# Side-chain replacements in a minibinder against a MaoC family dehydratase

The target was a MaoC family dehydratase from Hyphomicrobiales.

Target sequence: MRLEDIEIGDVAVLGTHTFTEAEIIRFATAFDPQLFHTDPHAAVQSHFGALCASGWHTCCIWMRLTVDYSRARDTLAGISPGLRAIRWLKPVYAGDTLAYFNEVSAKRILRSRPGWGIIETRSTATNQHGELVFEMEGAVMVPAGG

Starting binder: GYAESLAKDRMQVMYLAVIGLNEFKRKNAAFRSIKDFKIKATLVDNNPDNRLFRIRAEFIEKDKVTKVLVVMVTKFGVLSIKERPVGQ

In silico complex, binder last:
Amino acid sequence: MRLEDIEIGDVAVLGTHTFTEAEIIRFATAFDPQLFHTDPHAAVQSHFGALCASGWHTCCIWMRLTVDYSRARDTLAGISPGLRAIRWLKPVYAGDTLAYFNEVSAKRILRSRPGWGIIETRSTATNQHGELVFEMEGAVMVPAGG
Amino acid sequence: GYAESLAKDRMQVMYLAVIGLNEFKRKNAAFRSIKDFKIKATLVDNNPDNRLFRIRAEFIEKDKVTKVLVVMVTKFGVLSIKERPVGQ
Repeated sequence: MRLEDIEIGDVAVLGTHTFTEAEIIRFATAFDPQLFHTDPHAAVQSHFGALCASGWHTCCIWMRLTVDYSRARDTLAGISPGLRAIRWLKPVYAGDTLAYFNEVSAKRILRSRPGWGIIETRSTATNQHGELVFEMEGAVMVPAGG
Repeated sequence: GYAESLAKDRMQVMYLAVIGLNEFKRKNAAFRSIKDFKIKATLVDNNPDNRLFRIRAEFIEKDKVTKVLVVMVTKFGVLSIKERPVGQ
């Protein structure tokens, strides 16, 4: 995929993921073992009121769906110079389904790197209630020109 | 504010459209195998209590758009999903 083929406002639909209780506990036990992510009884006693996924779990699902999206198109995921922001806007509870999107918010040619451009992306996840729960601002280098 | 409510409604209708499109694909073999698609949401009617969006879904095979669906949707649900010619 080349810079010329990308339009600002394009939204790639990465897919959906349902967060099960077992998946939430498995991820959190390994990577973020706070009780409100690992113990449903303790989670009911917390500010969250029920078992919820680690914020890092929701971000990792984004990465997995992004890789799967790229493989289905027989392309490589682009090289990312980094992220500007990650925001976990609402809890993700056991049973929630998130829909993930990558939206192109800007593009430009890299003057210092002939033959290359960069796209800026806003990655989001929305739950089954229409609530924005995850937002990430990033960039991806892409080939440009011929 | 106004900008926040528009952004919230846009995300909500994008979710609803994806669910509807997935069901459409499940029922229609010609679409089922195409995993690469992109959407573009256009605000058709800006009544803050019931905004109407038109979501154009372009299905891509080997870097070319091969099928198009148009979803009409509000925050209350999908109103229609219709196939359109690729050039429209």

All structures and changes in binding described here were computed, and none was measured.

## 1. M14R/D36Y

For the M14R/D36Y mutant, predicted binding improved over the starting design. In the binder's first helix, R14 kept methionine's packing against target F101 and added a salt bridge to target E103, which binder R10 gave up. On the first strand, D36 had hydrogen-bonded to target Y69 and paired with R73. Y36 instead lay against target D68, Y69 and A72, with a hydrogen bond to the D68 backbone.

Binder F37 also gained a backbone hydrogen bond with target V13. Either replacement could have supplied the benefit, and both entered the template, the best design so far, on which the next mutant was built.

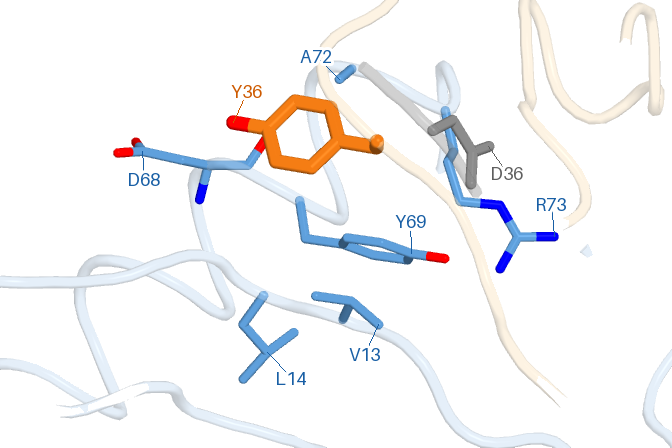
D36Y beside target D68, Y69, A72 and R73, with the old side chain in gray, the new one in orange and target residues in blue. Each close-up shows one of several predicted models, with close polar atoms joined by dashes; the description keeps to bonds found in a majority of the models.

## 2. D63Q

Following D63Q, the binder was predicted to bind about as strongly as before. This loop aspartate had formed a salt bridge with target R73 but also sat near the like charge of target D5. Glutamine rested against target T75 instead. Removing an attraction and a repulsion together may have evened out, and the template kept D63.

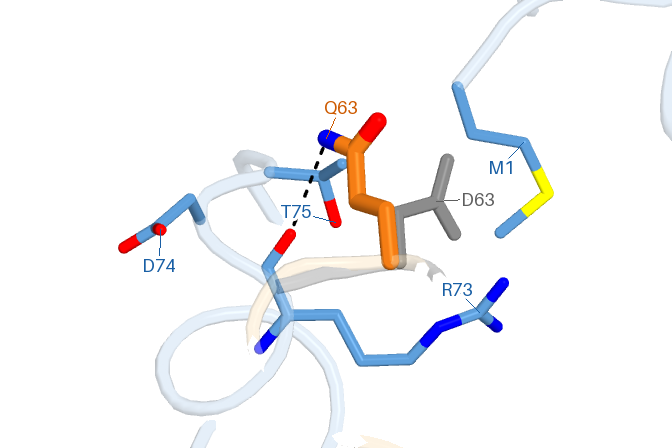
D63Q with target R73, D74 and T75.

## 3. I39D

The I39D mutant was modelled as a far looser binder than the template. I39 had joined the target's strand through a backbone hydrogen bond with V11, while its side chain sat on target V11, V13 and F101. The mutant could not be placed reliably, so its contacts were unknown. The likely problem was the cost of stripping water from a carboxylate to set it on a hydrophobic patch. I39 stayed.

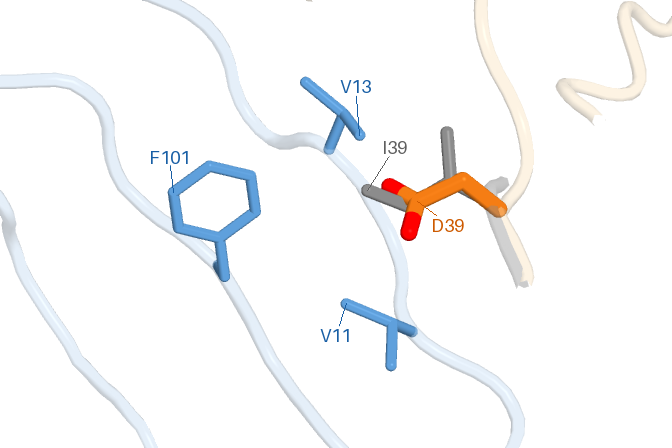
I39D laid onto the earlier design's pose, with target V11, V13 and F101.

## 4. I60F/M72E

Under I60F/M72E, predicted affinity went up. On the binder's second strand, F60 leaned on target R73 as isoleucine had. Position 72, on the third strand, made no consistent contact with the target before or after. An aromatic ring can stack favorably against arginine, which offered a plausible explanation, but an indirect effect of E72 could not be excluded. Both replacements were carried forward.

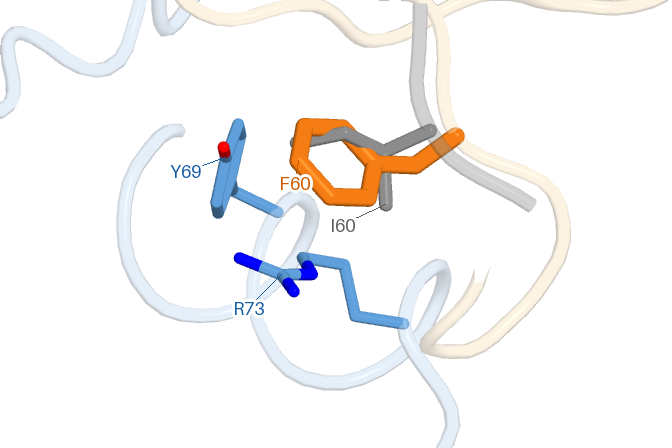
I60F with target Y69 and R73.

## 5. V18I

For V18I, computed binding deteriorated. Both valine and isoleucine at this helix position touched target V13 and F101, so the extra carbon reached no new partner. Binder Y15 lost a hydrogen bond to the backbone of target T97, while binder R14 regained its intermittent salt bridge with target E103. Isoleucine's shape may have fitted less well, though the contacts did not clearly explain the loss. The template kept V18.

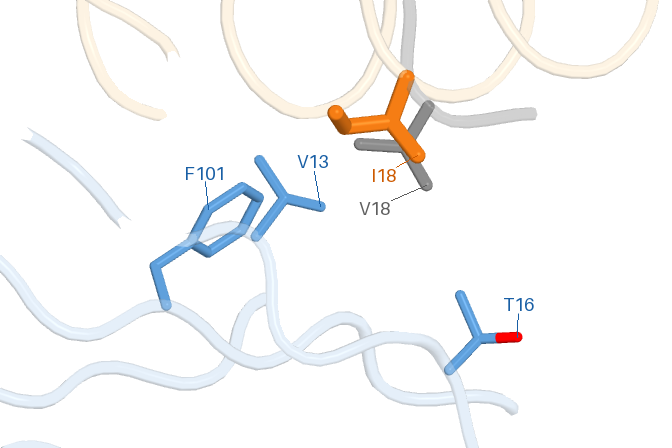
V18I with target V13, T16 and F101.

## 6. V18A/F60G

Following V18A/F60G, the binder was expected to bind more weakly. A18 still reached target F101 but no longer V13, and G60 had no side chain to lay against target R73. Glycine also tends to destabilize a strand. Packing was thus lost in separate parts of the interface, and the cost could not be assigned to either alone. Neither replacement was kept.

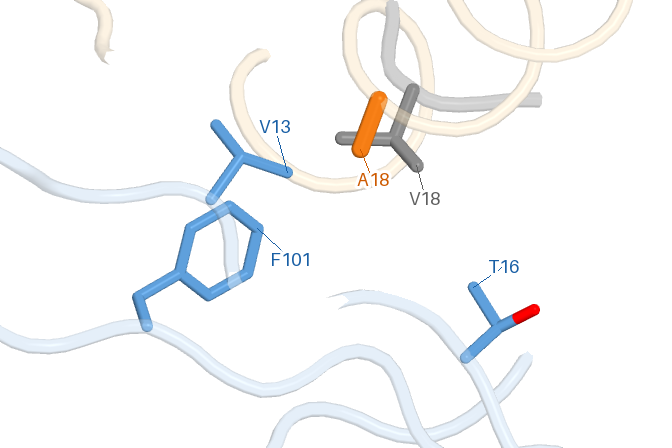
V18A with target V13, T16 and F101.

## 7. K38E/K62Q

K38E/K62Q came out far looser than the template in the prediction. K38, on the binder's first strand, had formed a salt bridge with target D10. E38 put a negative charge beside that aspartate, although it found a hydrogen bond to target Y69 and a salt bridge to R73. In the binder's loop, K62 had rested on target D74, whereas Q62 only grazed that region.

Charge reversal next to D10 seemed the likelier cause, but it was not tested alone. The template was unchanged.

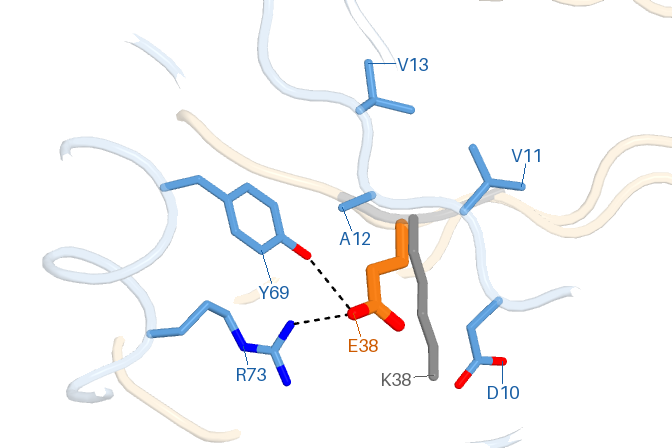
K38E with target D10, Y69 and R73.

## 8. Q12N/K38V

Under Q12N/K38V, predicted affinity fell sharply, and no dependable bound arrangement emerged. In the template, binder Q12 had touched target G130 and binder K38 had paired with target D10. Asparagine has less reach than glutamine, and valine cannot form a salt bridge. Another large loss involving K38 pointed to that lysine, though again a second replacement clouded the comparison. Both were dropped.

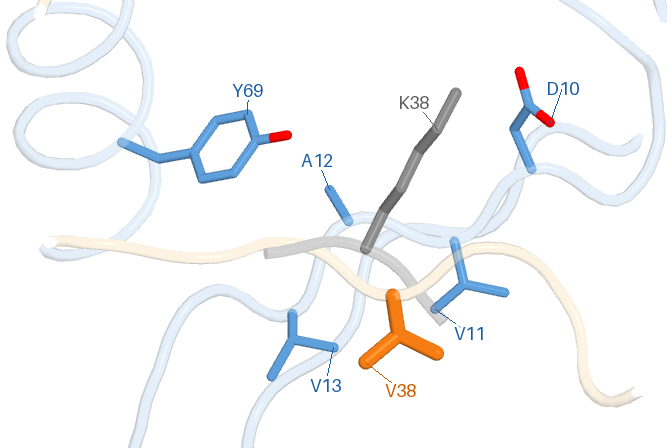
K38V with target D10, V11, A12, V13 and Y69.

## 9. M11I/F37Y

For M11I/F37Y, modelled binding improved. In the binder's helix, M11 had been touching target L132, and I11 reached both L132 and T126. Y37 did what phenylalanine had done, lying against target V13 and pairing with its backbone. The added packing was at position 11, but that did not establish which replacement helped.

Binder Y15 lost its hydrogen bond to target T97 here too, suggesting that this bond was dispensable. The double mutant became the template.

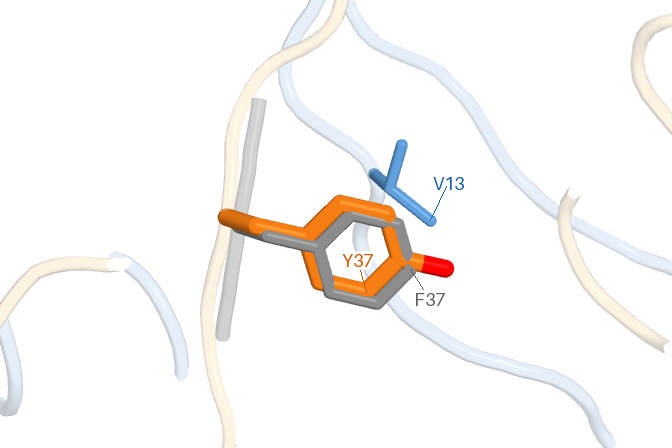
F37Y with target V13.

## 10. N22D/Y37F

Following N22D/Y37F, the binder was predicted to hold the target about as strongly as before. Helix position 22 only brushed target T16, whether as asparagine or aspartate. F37 preserved both the packing and the backbone hydrogen bond with target V13. Unless the replacements offset each other, the tyrosine hydroxyl mattered little, hinting that M11I had driven the previous gain. The template retained N22 and Y37.

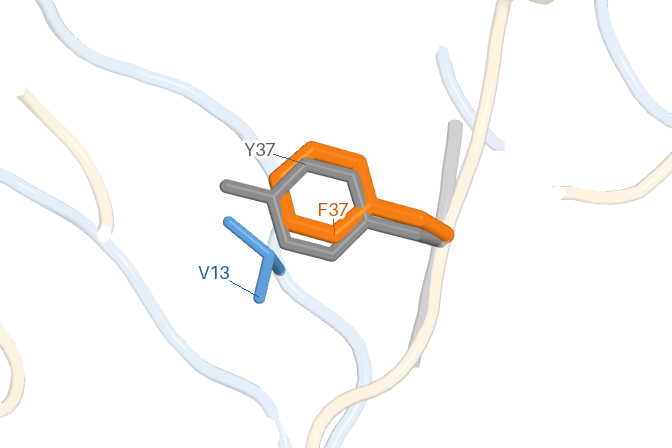
Y37F with target V13.

## 11. I11Y/Y37R

The I11Y/Y37R mutant was computed to be much looser than the template. Y11 stayed on target L132 and hydrogen-bonded to R122, but lost T126. R37 kept the backbone pairing with target V13, yet its packing moved to Y69, A72 and R73 on the target's helix. Binder Y36 went the other way, leaving that helix for V13.

The neighboring strand residues had effectively traded partners. That rearrangement, the bulkier residue at 11, or both could have caused the loss, and the mutant was set aside.

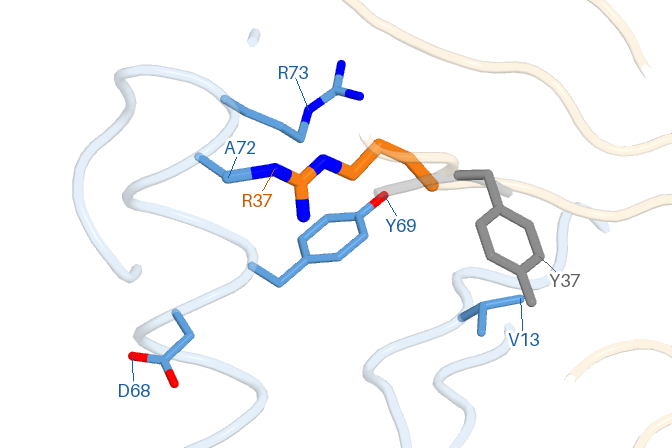
Y37R with target V13, Y69, A72 and R73.

## 12. Y36L

Under Y36L, predicted affinity went down. Tyrosine had lain along target D68, Y69 and A72, whereas leucine turned to target V13. Binder Y37 shifted its packing from V13 to target Y69, and binder D63 lost its salt bridge with target R73.

This resembled the previous exchange of partners, now arising from a single replacement. Leucine may have preferred the hydrophobic valine and displaced the neighboring ring. Y36 stayed.

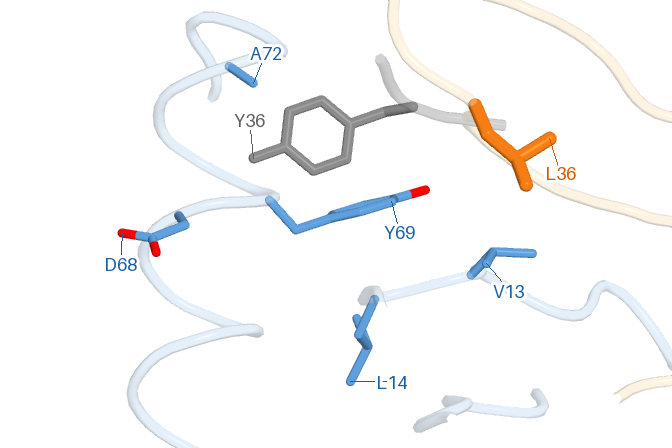
Y36L with target V13, D68, Y69 and A72.

## 13. Y36N

For Y36N, modelled binding was essentially unchanged. Asparagine stayed on the target's helix, touching Y69 and R73 and hydrogen-bonding to the Y69 backbone, and binder Y37 kept its place on target V13. Set against leucine, this suggested that where residue 36 settled mattered more than its size or aromaticity. The template kept Y36.

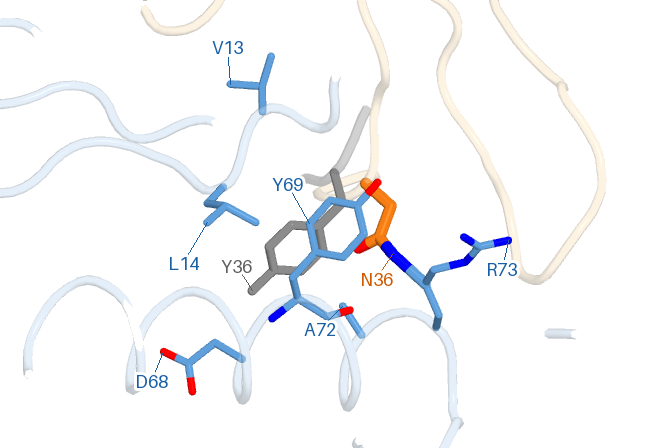
Y36N with target D68, Y69, A72 and R73.

## 14. I11L

Following I11L, the binder was predicted to bind more strongly. Leucine touched only target L132, where isoleucine had also reached T126, so added direct contact was not the explanation. Along the same binder helix, however, Q12 and Y15 gained hydrogen bonds to the backbones of target G130 and T97, and N22 gained one to target T16. Some contacts lapsed elsewhere, including binder K40 with target E7 and binder F60 with target R73.

Leucine suits a helix better than beta-branched isoleucine and may have let this one seat more comfortably. L11 entered the template.

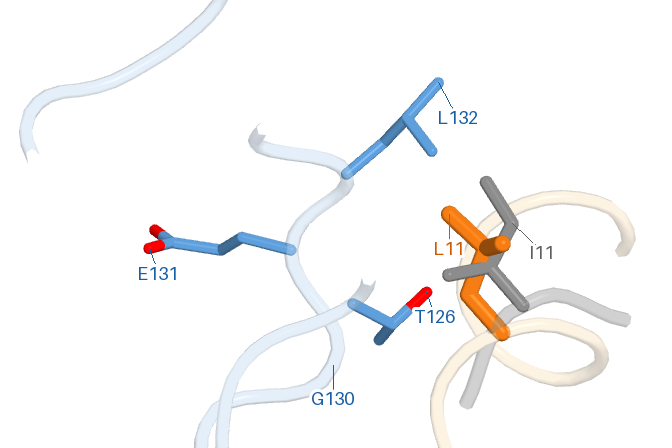
I11L with target T126, G130 and L132.

## 15. V18F

V18F gave a tighter predicted binder than the template. Phenylalanine kept valine's contacts with target V13 and F101 and extended to T16 and A99. The binder shifted on the target, with its R14 regaining the salt bridge to target E103 and its Y15 moving a hydrogen bond from the backbone of target T97 to that of N127. Binder Q12 let go of target G130.

Since isoleucine had fared worse here, extra bulk alone was an unlikely explanation. The flat ring probably helped by reaching surface that the branched side chains could not. F18 was carried forward.

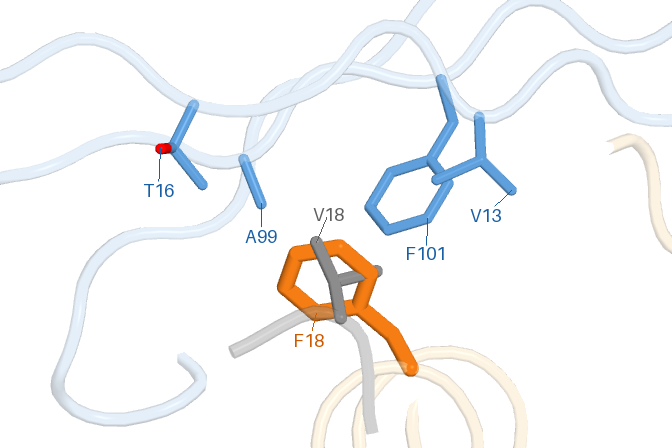
V18F with target V13, T16, A99 and F101.

## 16. D63Q

Under D63Q, now made in the newer template, computed affinity held steady. Aspartate had only skimmed target R73, and glutamine made similarly faint contact with target R73, D74 and T75. As in mutant 2, this loop position seemed indifferent to losing its charge. D63 remained.

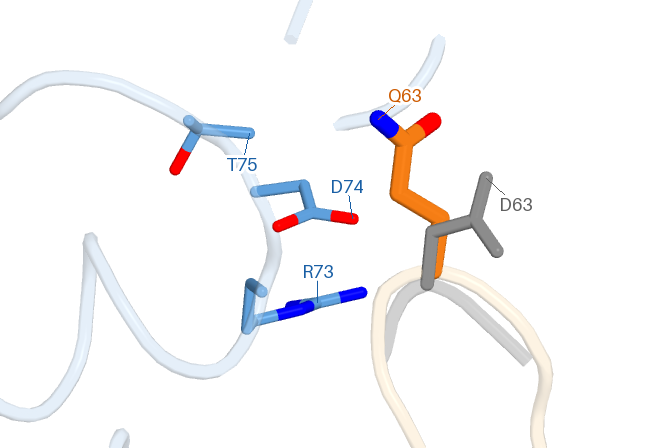
D63Q with target R73, D74 and T75.

## 17. F60L

For F60L, predicted binding stayed about the same. Leucine took over the contact with target R73, while binder D63 gained a backbone hydrogen bond with R73 and touched target T75. A ring was apparently unnecessary in this template, which weakened the stacking explanation for mutant 4. A sizeable nonpolar side chain may have been enough. The template kept F60.

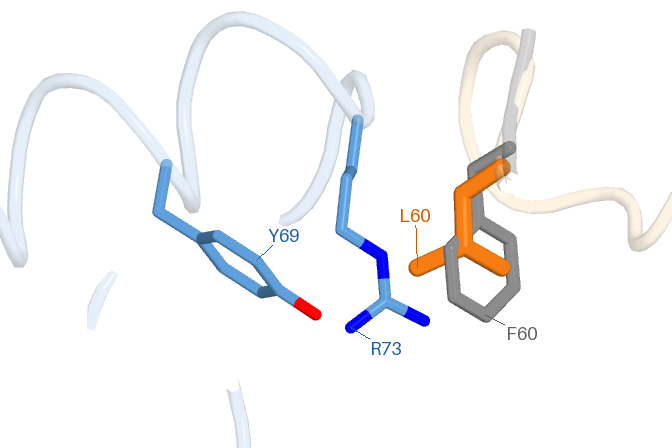
F60L with target Y69 and R73.

## 18. Y36A/K62N

Following Y36A/K62N, the binder was expected to bind about as strongly as before. A36 still sat against target Y69 and A72 and also touched R73, while binder position 62 remained at the fringe of the interface. New hydrogen bonds from the backbones of binder Y37 and D63, to target Y69 and R73 respectively, may have made up for the missing ring. Like asparagine, alanine stayed on the target's helix. Neither replacement was adopted.

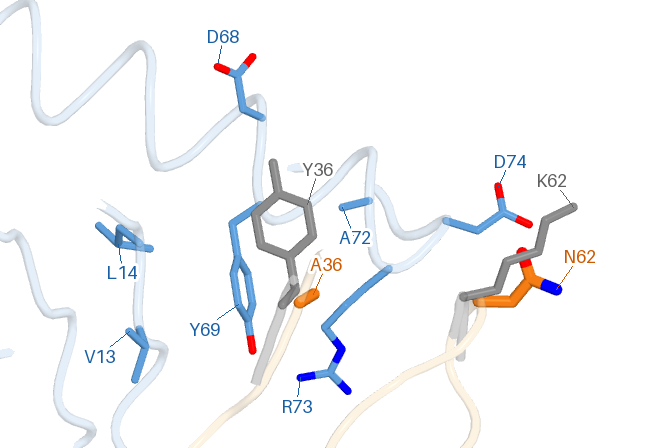
Y36A/K62N with target Y69, A72, R73 and D74.

## The best design and what the target wanted

Mutant 15 was the best overall, with far better predicted binding than the start and a confidently modelled interface. It carried M11L/M14R/V18F/D36Y/F37Y/I60F/M72E.

Final binder: GYAESLAKDRLQVRYLAFIGLNEFKRKNAAFRSIKYYKIKATLVDNNPDNRLFRIRAEFFEKDKVTKVLVVEVTKFGVLSIKERPVGQ

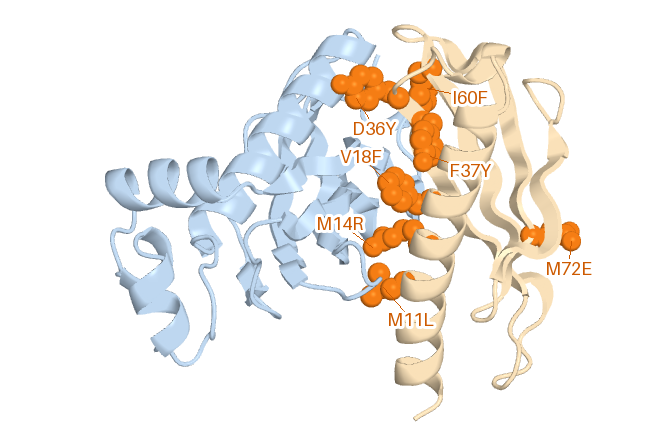
The whole final complex, with the target in pale blue, the binder in pale orange and side chains that differ from the start as orange spheres.

The predictions favored a binder strand paired with the target's strand, through backbone hydrogen bonds from positions 37 and 39 to target V13 and V11. That strand did best with tyrosine or phenylalanine at 37, lysine at 38 facing target D10, and hydrophobic isoleucine at 39. Binder K40 added a salt bridge to target E7, though it was never varied.

On the binder's helix, the predictions favored leucine at 11 and phenylalanine at 18, the latter covering target V13, T16, A99 and F101. Arginine at 14 suited the boundary between target F101 and E103, offering a nonpolar stem and a charged tip, although its effect was never isolated. Binder Y15, also unvaried, lay against target T126 and G130.

Facing the target's helix, the requirements were looser. Binder position 36 accepted tyrosine, asparagine or alanine, 60 accepted phenylalanine or leucine, and 63 did not need its charge.

The predictions argued most directly against aspartate at 39, isoleucine at 18 and leucine at 36. On the less certain evidence of double mutants, they also argued against giving up K38, shrinking 18 and 60 together, and combining tyrosine at 11 with arginine at 37.